User: The target is the S1 motif domain of Acinetobacter baumannii polyribonucleotide nucleotidyltransferase.

Target sequence: GKIYDGKVIRIVEFGAFVNIMPGTDGLLHISQISNERIANVTDVLKEGQEVKVQVQDVDNRGRIKLTMK

Starting antibody Fv, numbered sequentially along each chain: VH: QVQLVQSGAEVKKPGASVKVSCKAFGYTDAGYADHWVRQAPGQGLEWVGWIDEEDNLTKYAQKFQGRVTMTRDTSISTAYMELSRLRSDDTAVYYCARLLISSSLRYEYVWGQGTMVTVSS VL: DIQMTQSPSSVSASVGDRVTIACRASQDVSSFLNWYQQRPGKAPQLLIYAADTLQSGVPSRFSGSGSGTDFTLTINSLQPEDFATYYCQQSYRVPGTFGGGTKLEIK

The predicted pose of the binder on its target:
């Protein structure tokens, strides 16, 4: 449940990689950016943007999943 | 180290469907999405769509909406592209490409060898 | 859709030459631009992503530059293995459209 002050460090077609603490990045998937459907990540986010995110899960491969919802 | 192997060439009649498979060999935690790109004989590259690993969210180029379906079967590390209501201008080599992104956020695309789909009466 | 225009459509050059290929987007794509090399009969291979970042293993004679709408691929000191077709692609918005290609032929 903790909300992190993250920074968008890389945008890809399926989401954004967000740094949430030193040395720790997670994936903010396009489906987790907004309750409204978005067509492109670049419509709503840009590199360097500060965002508030929560850790949603850690997947089978150890990847940190983030959400803005 | 990751390799993509696609199913063999197909010859189809107009109106039929084709399902191309793309099997991944070699394990990596860096895989995120599969793209499908086609190339008609003597022509350039055309993006068809992509499917992500997270929840099988798909996005397709508008010209293929309603005719293309992309799926994945994670139990056998295989992605699929199915194209229906085939026309002669769907004749092309169809490529799958897997986007890998390392923990240092460096990109790599691994491409399959291509699958020739010929649509003729 | 964002239109990607490559020029020239073909170029004839000698080993050792410097070759420049241009790619223009119909609207701002920031730095979301990829370059691919395709040898005859083979799948495309990524050369450059994010406009100017070389893919691992790509020789340093390749370089990319540009942002916004105008982008350039440069090959310094052309080698025999560089004779291929080159494509740009924007990855800014769906669909990720490709340029029409530039065929590089040996003189």

All structures and binding changes here are computed predictions, not measurements.

Does light-chain Y92H raise, lower or preserve binding?

Reply: It lowers predicted binding sharply. In CDR-L3, Tyr92 rests against target Thr42 and hydrogen-bonds to it through the backbone. The histidine variant cannot be placed reliably on the target, so no new contacts explain the drop. The starting design remains the baseline.

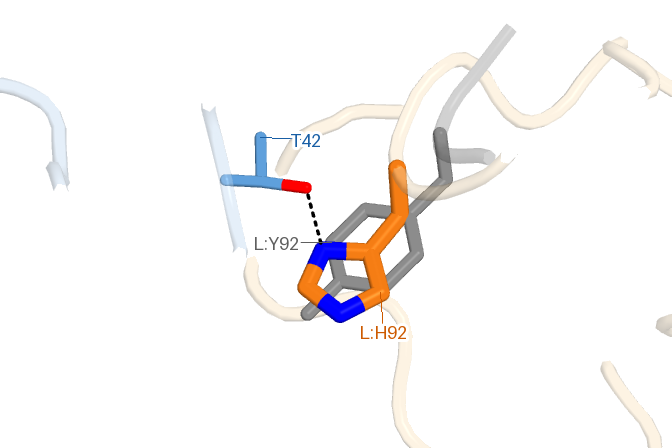
Light-chain Y92H beside target Thr42, with the old side chain gray, the new one orange and target residues blue. These views use one predicted model apiece and draw its polar contacts as dashes; some don't hold up in repeat predictions, and the text doesn't count them.

User: Should I prioritize light-chain V94S?

Reply: No particular reason; predicted binding is about the same. Serine keeps valine's backbone hydrogen bond to target Asn40. Heavy-chain contacts from Leu57 to target His29 and Lys59 to target Ile38 lapse without evident cost.

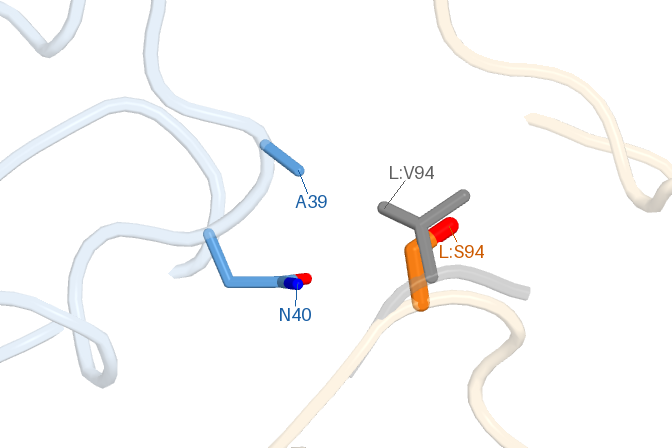
Light-chain V94S beside target Ala39 and Asn40.

User: Is heavy-chain D29S+D55E+L105G beneficial?

Reply: No, it is predicted to be strongly detrimental. In the baseline, Asp29 meets target Arg61, Asp55 grazes target His29 and Ser31, and Leu105 lies against target Ile9, Arg10 and Phe17. The variant gives no dependable binding arrangement, and no single mutation can be blamed.

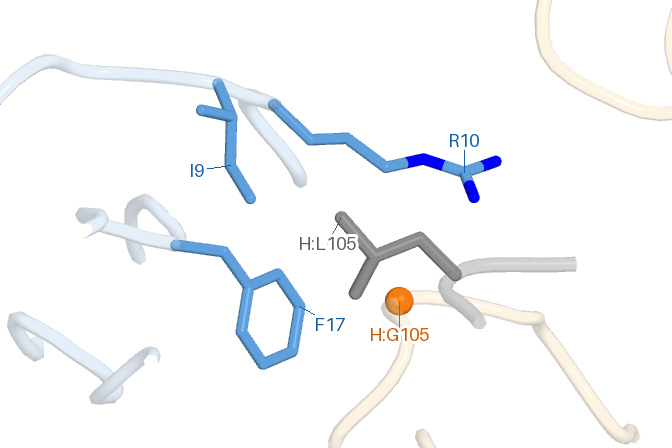
Heavy-chain L105G with target Ile9, Arg10 and Phe17.

User: Does heavy-chain L105F + light-chain R93H leave binding unchanged?

Reply: No, predicted binding goes down. Phe105 loses leucine's packing and backbone hydrogen bond to target Arg10, merely brushing target Gly23 and Asp25. His93 still touches target Asn40, but a hydrogen bond replaces the salt bridge to target Asp43. Either loss could matter.

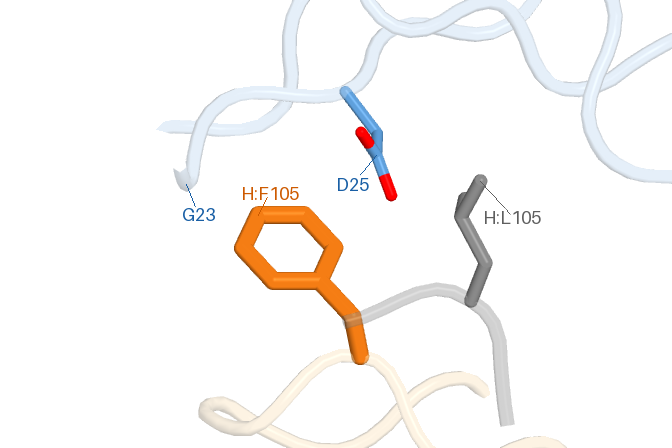
Heavy-chain L105F near target Gly23 and Asp25, with the old binder overlaid on the new pose.

User: What does heavy-chain G31F+I101V do to binding?

Reply: It raises predicted binding greatly, making this the baseline. In CDR-H1, Gly31 offers only a backbone hydrogen bond to target Arg63. Phe31 nestles against target Phe14, Phe17, Leu27, Arg63 and Lys65, while heavy-chain Ala30 takes over that bond and Tyr32 leaves both target phenylalanines. Val101 retains contact with target Phe17. Covering the hydrophobic patch with a ring plausibly helps, though neither mutation is isolated.

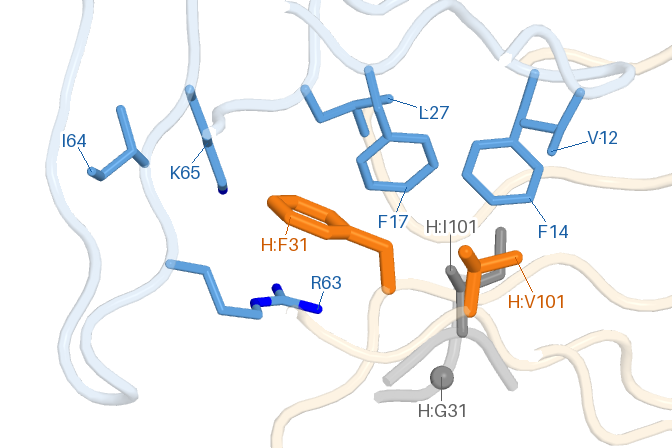
Heavy-chain G31F+I101V with target Phe14, Phe17, Leu27 and Arg63, the old binder overlaid on the new pose.

User: Does heavy-chain D29G+D52S+L57I deserve priority?

Reply: No, predicted binding falls steeply. In CDR-H2, Ser52 gives up aspartate's hydrogen bond and packing with target His29. Ile57 gains contact with target Ser31, and position 29 stays marginal. Losing the histidine's partner is a plausible but unproven cause.

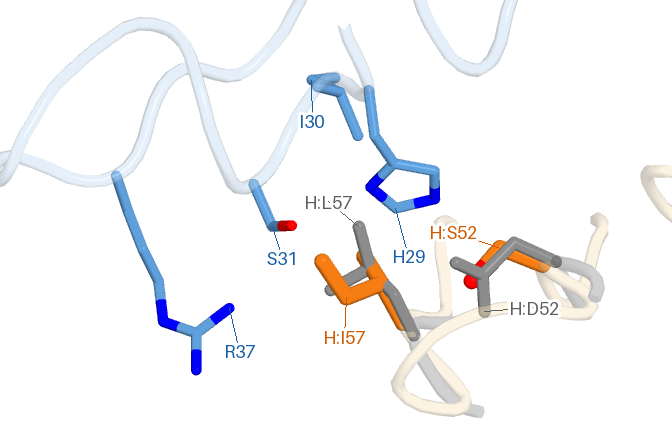
Heavy-chain D52S+L57I near target His29, Ser31 and Arg37.

User: Can heavy-chain F31Y+A33T be regarded as beneficial?

Reply: No, it is inconsequential in the prediction. Tyr31 keeps phenylalanine's partners except target Lys65, and Thr33, like alanine, touches target Phe14. The patch appears to accept either ring.

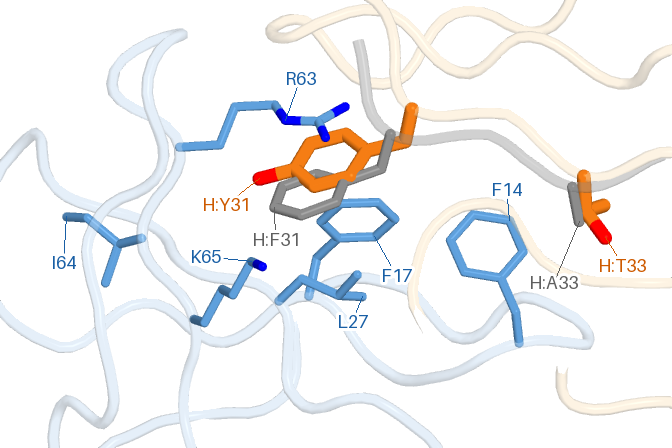
Heavy-chain F31Y+A33T with target Phe14, Phe17, Leu27 and Lys65.

User: Is binding unchanged by light-chain S91A+R93Y?

Reply: No, predicted binding drops substantially. Tyr93 stays against target Asn40 but cannot form arginine's salt bridge to target Asp43, while Ala91 loses a faint contact with target Glu13. Both variants replacing Arg93 fare worse, suggesting its charge matters, although each carries another mutation.

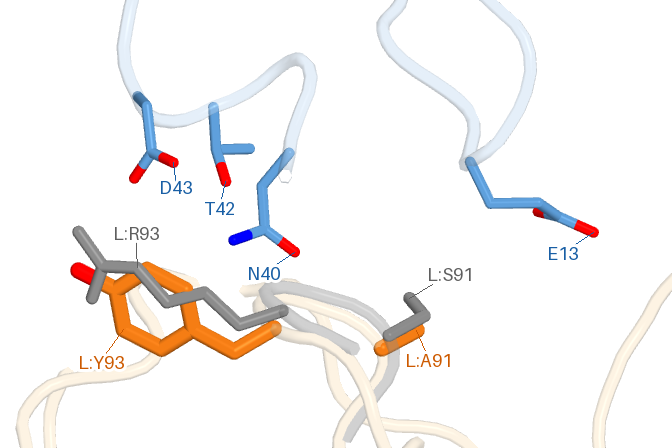
Light-chain S91A+R93Y with target Glu13, Asn40 and Asp43.

User: Indicate whether heavy-chain L105G alone raises, lowers or preserves binding.

Reply: It preserves predicted binding. Glycine sheds the packing against target Ile9, Arg10 and Phe17 but keeps the backbone bond to Arg10. Heavy-chain Val101 adds contacts with target Val12 and Phe14, perhaps compensating. The earlier drop involving L105G may reflect its companion mutations or the different baseline.

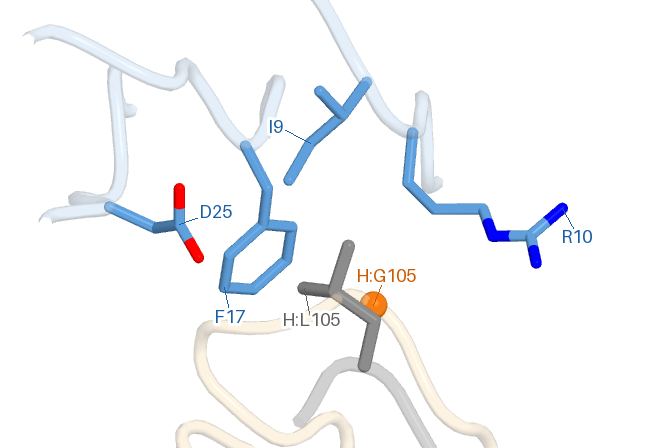
Heavy-chain L105G with target Ile9, Arg10, Phe17 and Asp25.

User: Should I prioritize heavy-chain E54I+L57Y + light-chain G96F?

Reply: Yes, predicted binding rises, and this becomes the baseline. All three positions previously make little or no contact. Now Ile54 meets target Phe14, Leu27 and His29, Tyr57 spans target His29, Ile30, Ser31 and Arg37, and Phe96 reaches target Glu13. Heavy-chain His35 and Thr58 add hydrogen bonds to target Glu13 and Arg37, respectively. Broader nonpolar packing probably helps, but the credit belongs to the set.

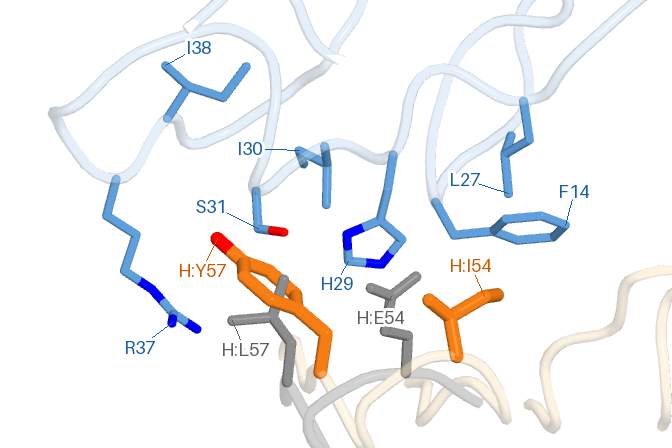
Heavy-chain E54I+L57Y with target Phe14, Leu27, His29 and Arg37.

User: Does heavy-chain S103R + light-chain F96Y benefit target engagement?

Reply: No, the predicted effect is negligible. Arg103 trades serine's glancing contact with target Asp25 for a hydrogen bond to the backbone of target Arg61, without apparent gain. Tyr96 sits against target Glu13 as phenylalanine does.

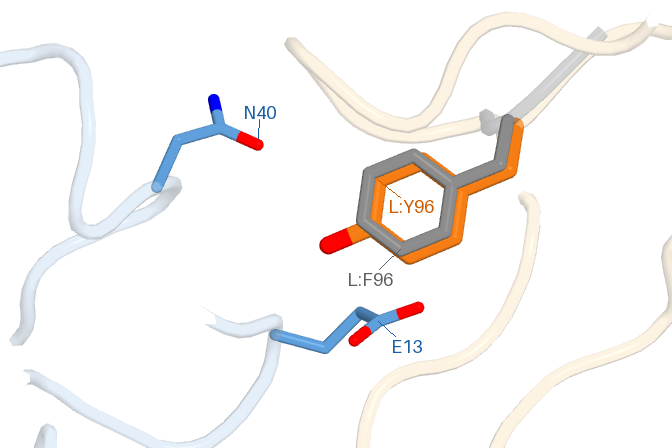
Light-chain F96Y near target Glu13 and Asn40.

User: Does heavy-chain Y107G leave binding unchanged?

Reply: Yes, predicted binding is essentially unchanged. In CDR-H3, Tyr107 lies against target Arg10 and Val12 and hydrogen-bonds to the backbone of target Ile11. Glycine only skims Arg10, so those interactions seem dispensable.

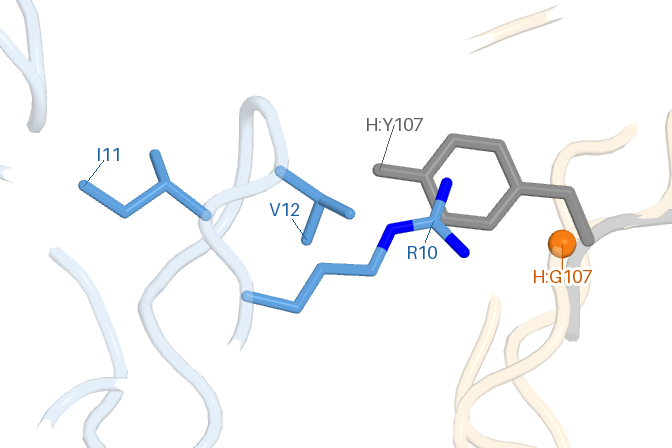
Heavy-chain Y107G with target Arg10, Ile11 and Val12.

User: How does heavy-chain E53V+D55E + light-chain F96Y affect binding?

Reply: It preserves predicted binding. Val53 forfeits salt bridges to target Arg61 and Arg63, whereas the longer Glu55 packs against target His29 and hydrogen-bonds to target Ser31. Tyr96 still meets target Glu13. The changes may offset each other, or each may matter little.

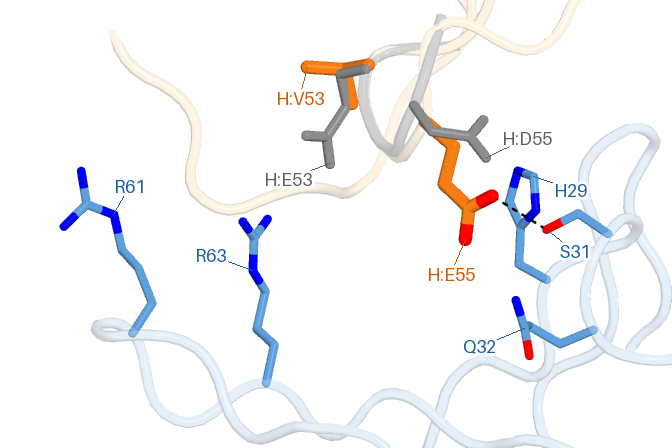
Heavy-chain E53V+D55E with target His29, Ser31, Arg61 and Arg63.

User: Is heavy-chain L100F worth prioritizing?

Reply: Not particularly; predicted binding stays level. Neither leucine nor phenylalanine makes lasting target contact at this CDR-H3 position, so the extra bulk apparently has nothing to engage.

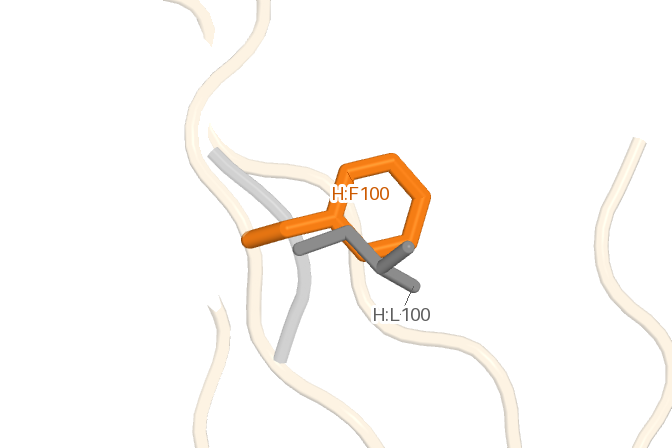
Heavy-chain L100F, with no target residue near enough to draw.

User: Is heavy-chain Y107I beneficial?

Reply: Yes, it is predicted to be beneficial and joins the baseline. Isoleucine loses tyrosine's hydrogen bond and only grazes target Arg10 and Val12, while heavy-chain Val101 gains contact with Val12. Since glycine here is neutral, removing the ring seems insufficient, and the contacts do not fully explain the gain.

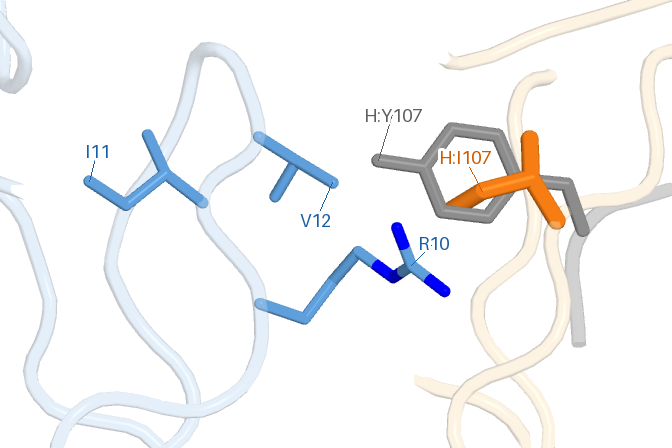
Heavy-chain Y107I with target Arg10, Ile11 and Val12.

User: On this baseline, does light-chain Y92H leave binding unchanged?

Reply: Yes, predicted binding holds. Histidine keeps both the packing and the backbone hydrogen bond with target Thr42. The same mutation is very costly in the starting design, so the broader interface may now buffer it.

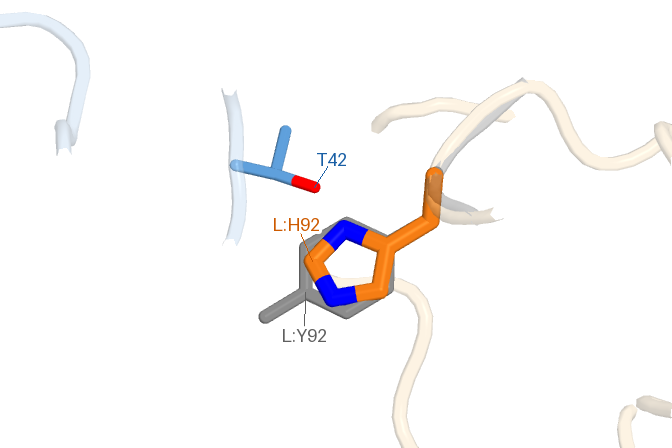
Light-chain Y92H beside target Thr42.

User: Does light-chain Y92R raise, lower or preserve binding?

Reply: It preserves predicted binding. Arginine keeps the same interactions with target Thr42, and heavy-chain Tyr57 gains a hydrogen bond to target Arg37. A backbone bond needs no particular side chain, which may explain this baseline's tolerance.

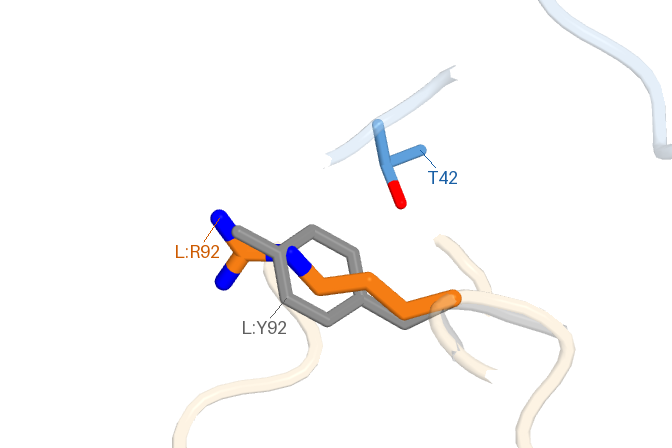
Light-chain Y92R beside target Thr42.

User: Should I prioritize heavy-chain A33T+I54V?

Reply: No, predicted binding falls. The shorter Val54 keeps target His29 but loses target Phe14 and Leu27, while Thr33 retains Phe14 and adds target Glu13. Because A33T also appears in a neutral variant, the lost hydrophobic reach at 54 is the likelier cause.

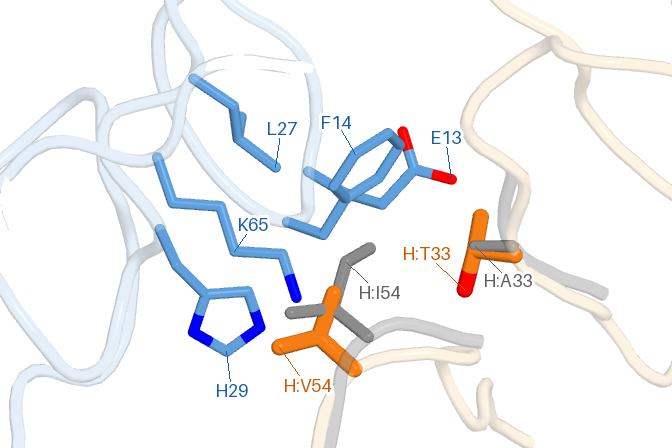
Heavy-chain A33T+I54V with target Glu13, Phe14, Leu27 and His29.

User: Which design is best overall, and what does this target want?

Reply: The best carries heavy-chain G31F+E54I+L57Y+I101V+Y107I and light-chain G96F. It is predicted to bind far better than the start, with a confidently modelled interface.

Its sequence: VH: QVQLVQSGAEVKKPGASVKVSCKAFGYTDAFYADHWVRQAPGQGLEWVGWIDEIDNYTKYAQKFQGRVTMTRDTSISTAYMELSRLRSDDTAVYYCARLLVSSSLRIEYVWGQGTMVTVSS VL: DIQMTQSPSSVSASVGDRVTIACRASQDVSSFLNWYQQRPGKAPQLLIYAADTLQSGVPSRFSGSGSGTDFTLTINSLQPEDFATYYCQQSYRVPFTFGGGTKLEIK

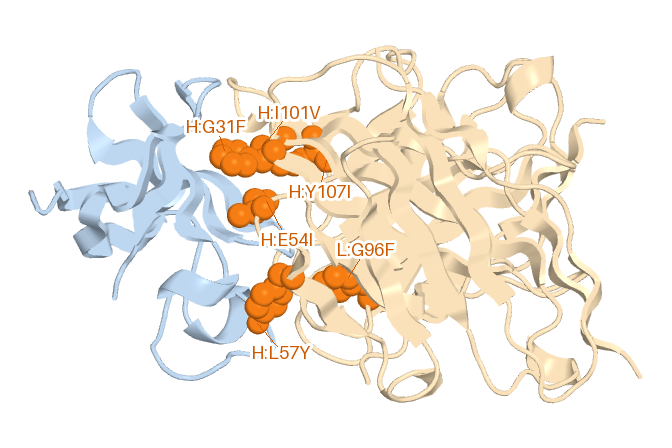
The final complex, with the target pale blue, the binder pale orange and side chains differing from the start as orange spheres.

The predictions favor hydrophobic coverage of target Phe14, Phe17 and Leu27, using an aromatic ring at heavy-chain 31 and isoleucine at 54, supported by Trp50 and Val101. Around that core, they favor heavy-chain Asp52 and Tyr57 beside target His29, an aromatic at light-chain 96 against target Glu13, and light-chain Arg93 paired with target Asp43. Most of these preferences are inferred from combined mutations, while isoleucine at heavy-chain 107 helps on its own.

Heavy-chain 105 and light-chain 92 and 94 supply backbone hydrogen bonds and accept some substitutions, depending on the surrounding design. The predictions argue against combinations that remove the charge at light-chain 93 or, in the heavy chain, replace Asp52, shorten Ile54 or put phenylalanine at 105.